User: A tryptophan in a surface loop, right beside an aspartate, marks this site on a response regulator receiver domain-containing protein from Roseobacteraceae. The binder is a nanobody, numbered sequentially along its chain.

Target: MSDKITSILVIEDSAADREMFRRVLGQICAADVQVCFAADLATARQRLDEHLVAFIILDNVLPDGRGADFISELAQHRDWQKIPVLVVSDWPTPFMFDKVRNARAKAILSKDDFRAPVIRPYIENIPHAAKRA

Starting nanobody: QVQLQESGGGLVQPGGSLRLSCIASGRTFSISRMGWFRQVPGKERTFVSGIKLRDDSTYYVNSVKGRFTISRDRAKNTVYLQMNSLKPEDTAVYYCAALKRGSVNWYWGQGTQVTVSS

Predicted complex (target, then binder):
Amino acid sequence: MSDKITSILVIEDSAADREMFRRVLGQICAADVQVCFAADLATARQRLDEHLVAFIILDNVLPDGRGADFISELAQHRDWQKIPVLVVSDWPTPFMFDKVRNARAKAILSKDDFRAPVIRPYIENIPHAAKRA
Amino acid sequence: QVQLQESGGGLVQPGGSLRLSCIASGRTFSISRMGWFRQVPGKERTFVSGIKLRDDSTYYVNSVKGRFTISRDRAKNTVYLQMNSLKPEDTAVYYCAALKRGSVNWYWGQGTQVTVSS
């Protein structure tokens, strides 16, 4: 059994939006679920290697690429392909629904909809590694 | 229920400027974001610049920062894209886009051609 804490990875380049995500997730997540952040895709890949990531919240417009293309990368990666993804973006790419349909993305939401009642159904069942020994 | 009409496209030499306009009409009271996308034939439509209507905060893709400026006239329901220092790589059809609060599905204008060529 791993001693790693289960993590939600938030990929978002705006500090203000990362703080908003932190606040909302704090209302939902159990104390033993860590929220970790990446401001770009390069850092996101590092977090995926470093943590037991059980869920990804992904903005589409990032300094080093599009979230939509990263969804395809995740779906093809041997170790990351089962991680559920929620896309949360003010600037969703047209045709992003086609990419979501072909990957494990759960939904596409605007940042205005990132509120505890809306988000809770997506993340309330995340496995807790310490509880599932 | 939202109609968008672009104007201001045309042919311009490298280094030149154009100002695009987009007038929104119809049921516009719930629009929270407006912006510009562009499309080169054979490629996906890509984000260029956007403005949030509540606070006028702006966003730009890196390739246009410092050259393009998005702004709006609240009284006229109009969004502008001032495009300076234009390059041949900026040649595309430019689409105005609008997004209602809580939605991820854009309303689109018809597009306006911008051609940057010597």

How do they meet?

Expert: Every structure and binding effect here is computed, not measured. The target's Trp91 touches binder Arg33, Phe47, Tyr59 and Trp106. Binder Arg33 also forms salt bridges with target Asp90 and Asp112, and binder Lys52 with Asp90. The nanobody's framework covers target Pro94.

User: How does the Y59F+L99R+R101K variant bind compared with the start?

Expert: It is predicted to bind more tightly and becomes the parent, the best design so far. In CDR3, Leu99 rests on target Pro92, whereas Arg99 makes a salt bridge and a backbone hydrogen bond with target Asp90. Phe59 in CDR2 touches Trp91 as tyrosine does, and Lys101 grazes target Asp112 where arginine has no lasting contact. The new charge pair is a plausible cause, but the three replacements arrive together.

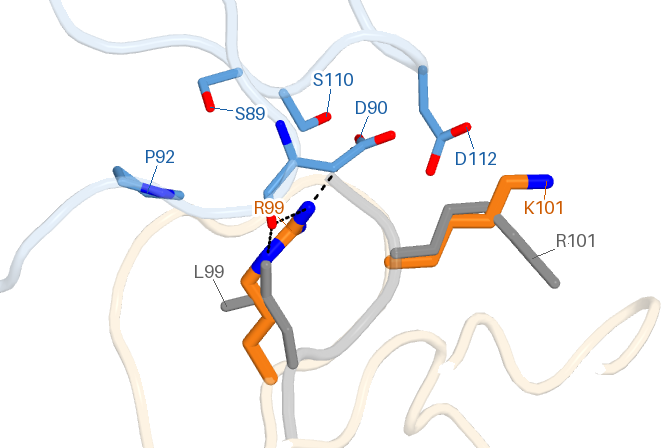
L99R and R101K near target Asp90, Pro92 and Asp112, with old side chains gray, new ones orange and target residues blue. Each close-up shows one of several predicted models, with close polar atoms joined by dashes; some don't hold up in repeat predictions, and the text doesn't count them.

User: Does R33K+G50R+F59M help, hurt or do neither?

Expert: It hurts badly, by prediction. In the parent, CDR1's Arg33 bridges two target aspartates, while CDR2's Gly50 skims Trp91 and Phe59 lies against it. The variant has no reliable placement on the target, so no single replacement can be blamed.

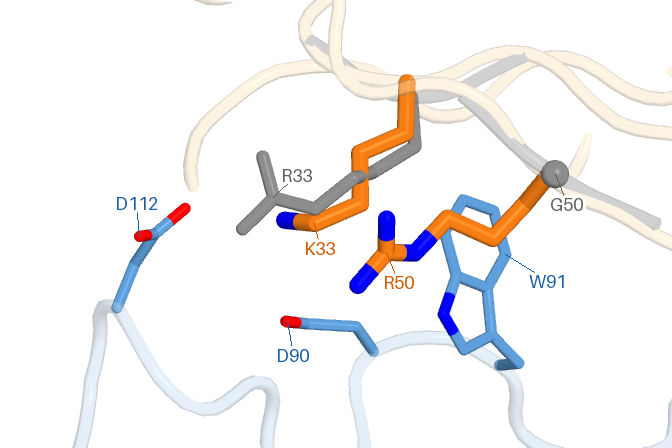
R33K and G50R laid onto the parent's pose, near target Asp90, Trp91 and Asp112.

User: True or false: the G50S variant and the parent bind about equally.

Expert: False; its predicted binding is far worse, with no dependable pose. Gly50 only brushes target Trp91, but glycine has no side chain, and even serine may crowd the space beside the ring.

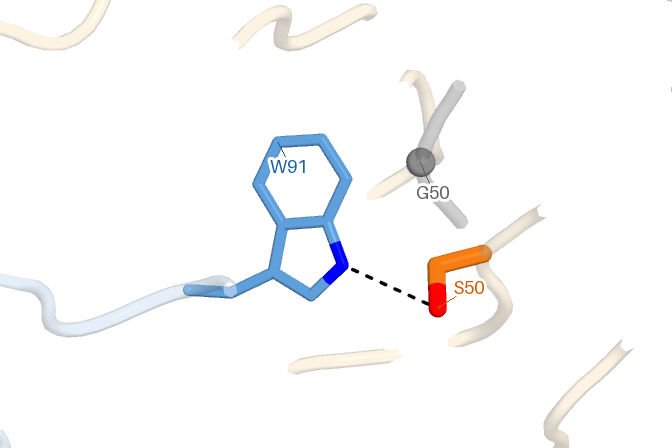
G50S beside target Trp91.

User: Does S32R+R33W+G102N favour or disfavour binding?

Expert: It strongly disfavours modelled binding and yields no trustworthy pose. Binder Ser32 and Gly102 have only glancing contacts around target Asp112. Tryptophan cannot reproduce Arg33's salt bridges, a likely cost, though the other replacements may contribute.

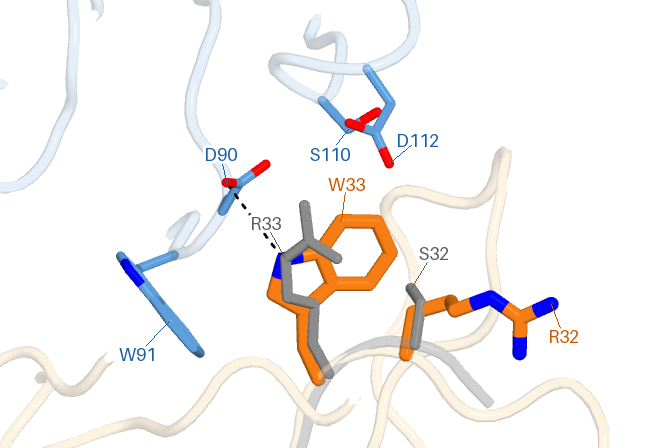
R33W and S32R near target Asp90, Trp91 and Asp112.

User: Would M34F make the binder better or worse?

Expert: Worse, in the prediction. Either side chain at this CDR1 position hardly reaches Trp91. Binder Lys52 gains contact with that ring, but Arg99 loses its salt bridge to Asp90, and binder Asn62 its hydrogen bond to target Pro63. Position 34 usually faces a nanobody's core, so the bulkier ring may shift its surroundings.

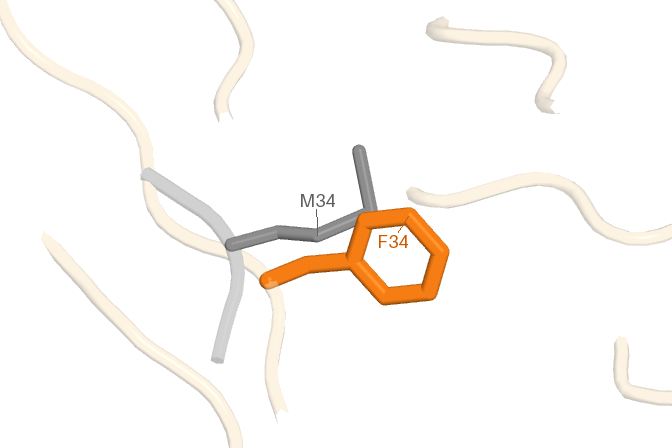
M34F, with no target residue close enough to be drawn.

User: Should R99F be kept?

Expert: No; it is expected to weaken binding. Arg99's salt bridge and hydrogen bond to Asp90 disappear, and phenylalanine finds no stable partner. Binder Val104 also slips off target Ile108 and Leu109. This suggests that Arg99's polar contacts help anchor CDR3.

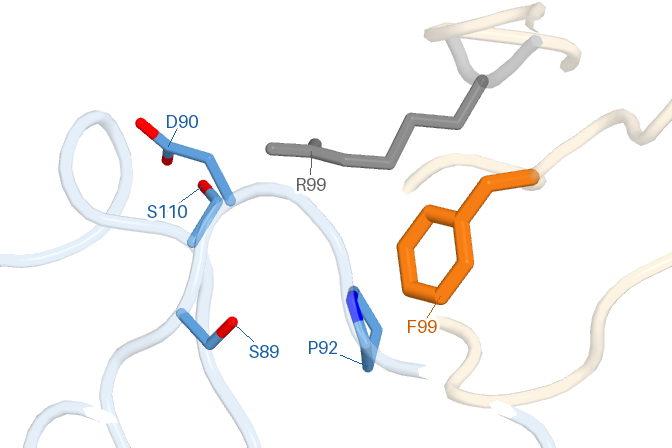
R99F near target Ser89, Asp90, Pro92 and Ser110.

User: How does the V104I variant compare with the parent?

Expert: Its predicted binding is about the same, so valine stays. This CDR3 residue sits on target Ile108 and Leu109, and isoleucine also reaches Phe97. The hydrophobic patch seems to accept either branched side chain.

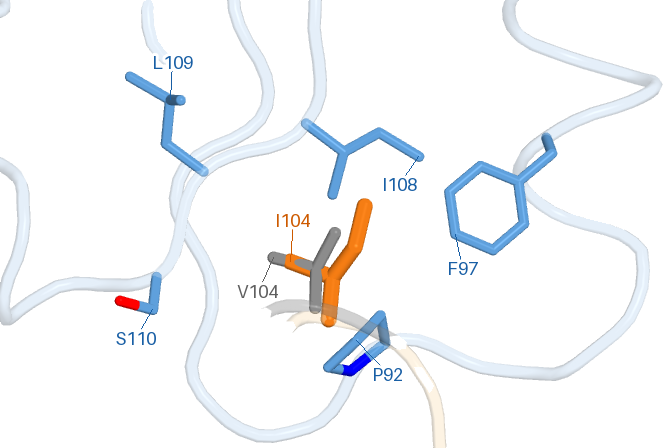
V104I near target Phe97, Ile108 and Leu109.

User: How would you rate K52P?

Expert: It hurts predicted binding severely. Lys52 in CDR2 pairs with target Asp90, while the proline variant has no convincing pose. Proline removes the charge and constrains the backbone, and either could be responsible.

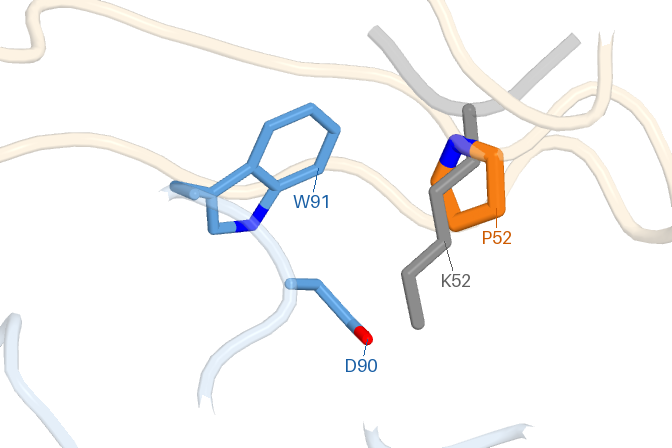
K52P near target Asp90 and Trp91.

User: The G102M variant binds about as well as the parent: true or false?

Expert: True, as modelled, and the parent stands. Gly102 in CDR3 skirts target Ser110, Asp112 and Asp113, while methionine settles against Asp113. There appears to be room, but an uncharged chain gains little against an acid.

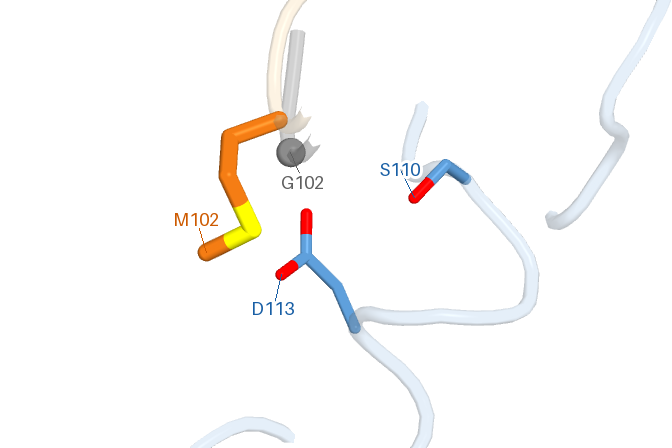
G102M near target Ser110 and Asp113.

User: Which way does S32T push binding?

Expert: Neither way, by prediction, so serine stays. Ser32 in CDR1 only grazes target Asp112, and threonine makes no lasting contact, so there seems little to lose.

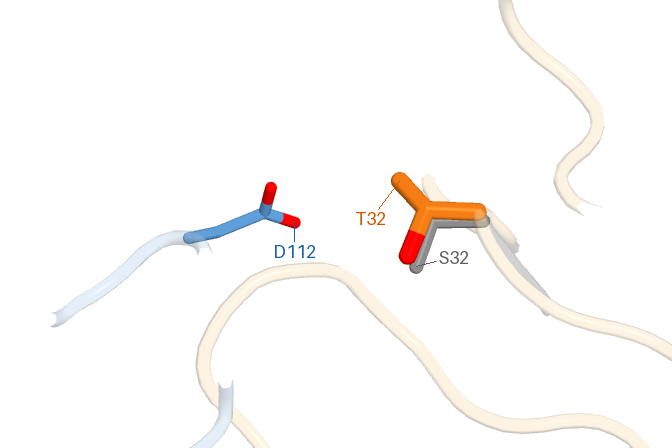
S32T near target Asp112.

User: Would R33G leave the binder better or worse off?

Expert: Much worse, in computed binding. Glycine gives up both salt bridges, to Asp90 and Asp112, and the contact with Trp91. Binder Arg99 picks up target Ser110, evidently too little to compensate. This lone replacement points to Arg33 as a central anchor.

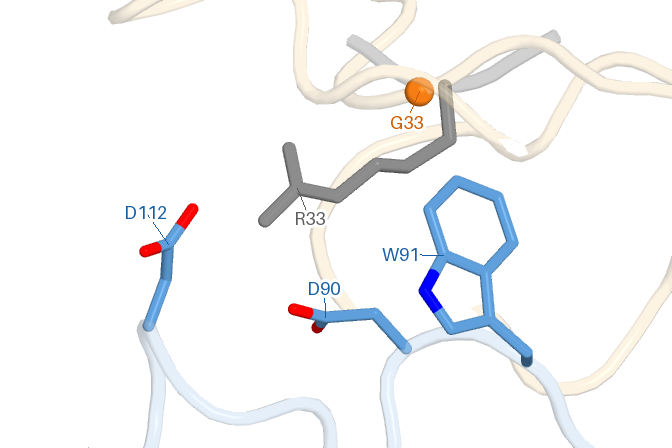
R33G near target Asp90, Trp91 and Asp112.

User: Is G102R worth carrying forward?

Expert: Yes; it is predicted to boost binding and gives the new parent. Where glycine only skims the surface, arginine lies against target Asp112 and Asp113 and forms a salt bridge with Asp113. Binder Val104 also gains target Pro92. Since methionine is neutral here, the charge probably matters, despite possible repulsion from nearby target Arg115.

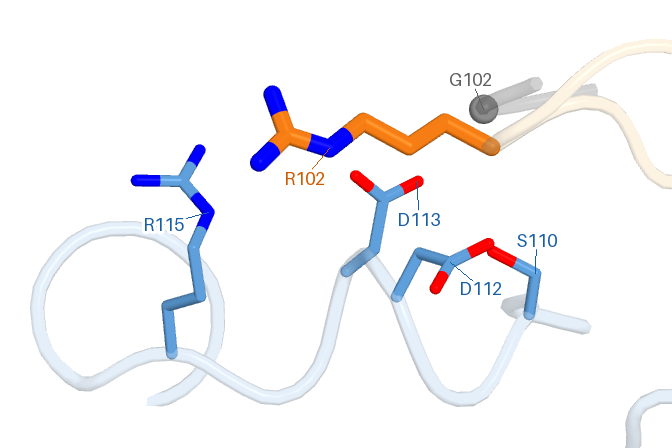
G102R near target Asp112, Asp113 and Arg115.

User: How does R33K+R102N+V104I compare with this parent?

Expert: It is predicted to bind far more weakly. Lys33 keeps both of arginine's salt bridges, but Asn102 loses the one to Asp113. Ile104 retains target Phe97 and Ile108 while losing Pro92, Leu109 and Ser110, and binder Lys101 leaves Asp112. CDR3 seems to loosen, but the blame cannot be apportioned, although V104I alone is neutral in the earlier parent.

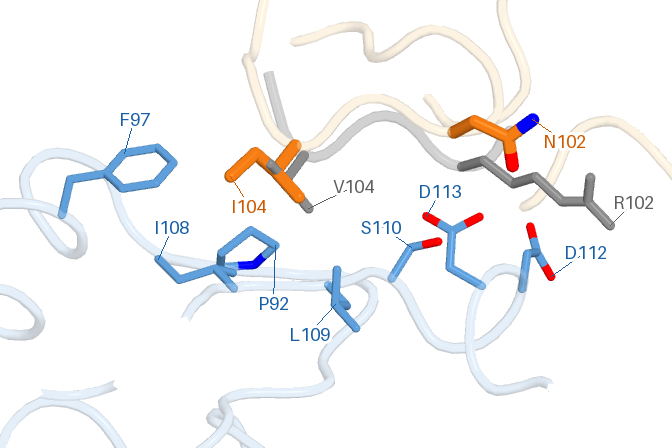
V104I and R102N near target Phe97, Ile108, Asp112 and Asp113.

User: Is F59K helpful, harmful or neutral?

Expert: Helpful, by prediction, and this variant becomes the parent. Phe59 contacts only Trp91. Lysine keeps that contact, adds target Val61 and forms a salt bridge with target Asp13. Its hydrocarbon stem apparently stands in for the ring while its charged tip reaches another acid.

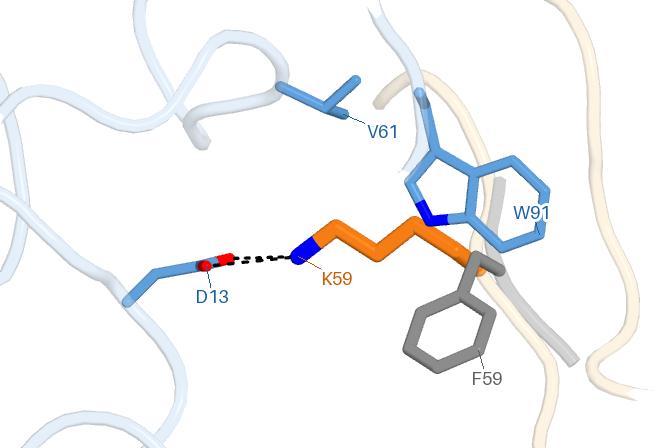
F59K near target Asp13, Val61 and Trp91.

User: True or false: I51L leaves binding about level with the parent's.

Expert: True, in the prediction, so isoleucine stays. Both side chains at this CDR2 position scarcely touch Trp91, and swapping such similar residues seems to change little.

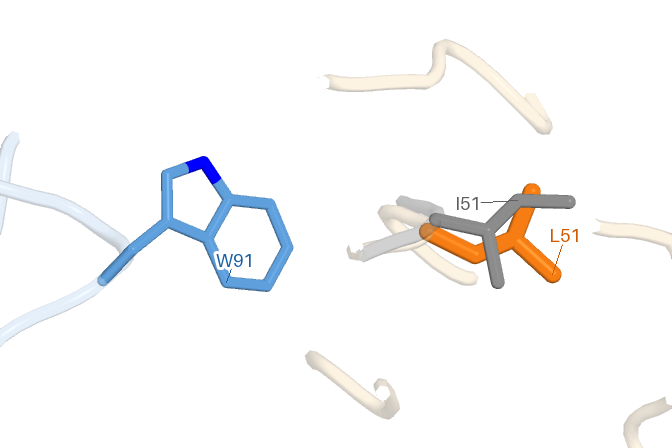
I51L near target Trp91.

User: Does N105T work for or against binding?

Expert: It is predicted to do neither, and is not kept. Asn105 in CDR3 brushes target Phe97, while threonine has no persistent contact. Binder Val104 loses Pro92 at no apparent cost.

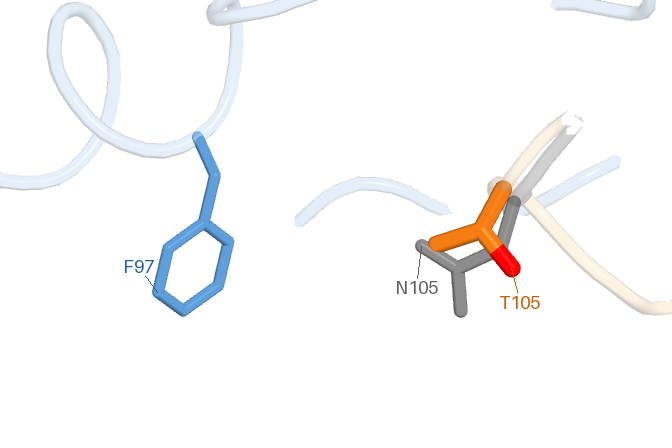
N105T near target Phe97.

User: Which design is best overall?

Expert: The one carrying Y59K+L99R+R101K+G102R relative to the start. Its predicted binding is far better than the starting nanobody's, and its modelled interface is confident.

Its sequence: QVQLQESGGGLVQPGGSLRLSCIASGRTFSISRMGWFRQVPGKERTFVSGIKLRDDSTKYVNSVKGRFTISRDRAKNTVYLQMNSLKPEDTAVYYCAARKKRSVNWYWGQGTQVTVSS

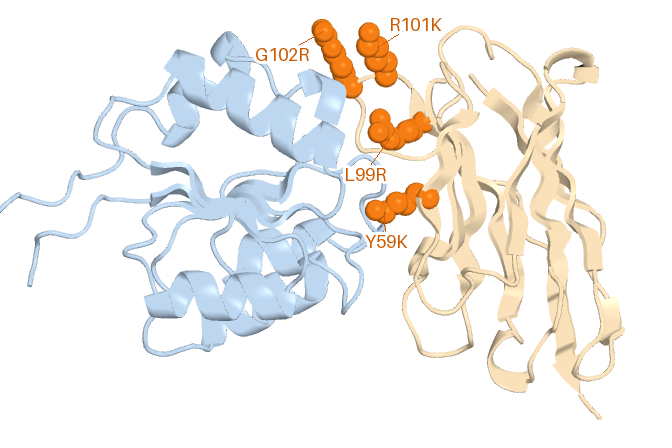
The whole final complex, with the target pale blue, the binder pale orange and side chains that differ from the start as orange spheres.

User: What does this target want from a binder?

Expert: The predictions favour positive side chains meeting the aspartates around Trp91. Binder Arg33, Lys52 and Arg99 converge on Asp90, and Arg33 also reaches Asp112. Arg102 pairs with Asp113, and Lys59 with Asp13.

Hydrophobic contacts complete the modelled interface. Binder Phe47 and Trp106 flank Trp91, while Phe37, Trp108 and the stem of Arg45 cover Pro94, though no variant tests these. Position 104 suits valine or isoleucine against target Ile108 and Leu109. Conservative replacements at binder positions 32, 51 and 105 make little difference.

The predictions argue against removing the positive charge at binder positions 33, 52 or 99, putting a bulky ring at 34, or giving Gly50 even a side chain as small as serine's.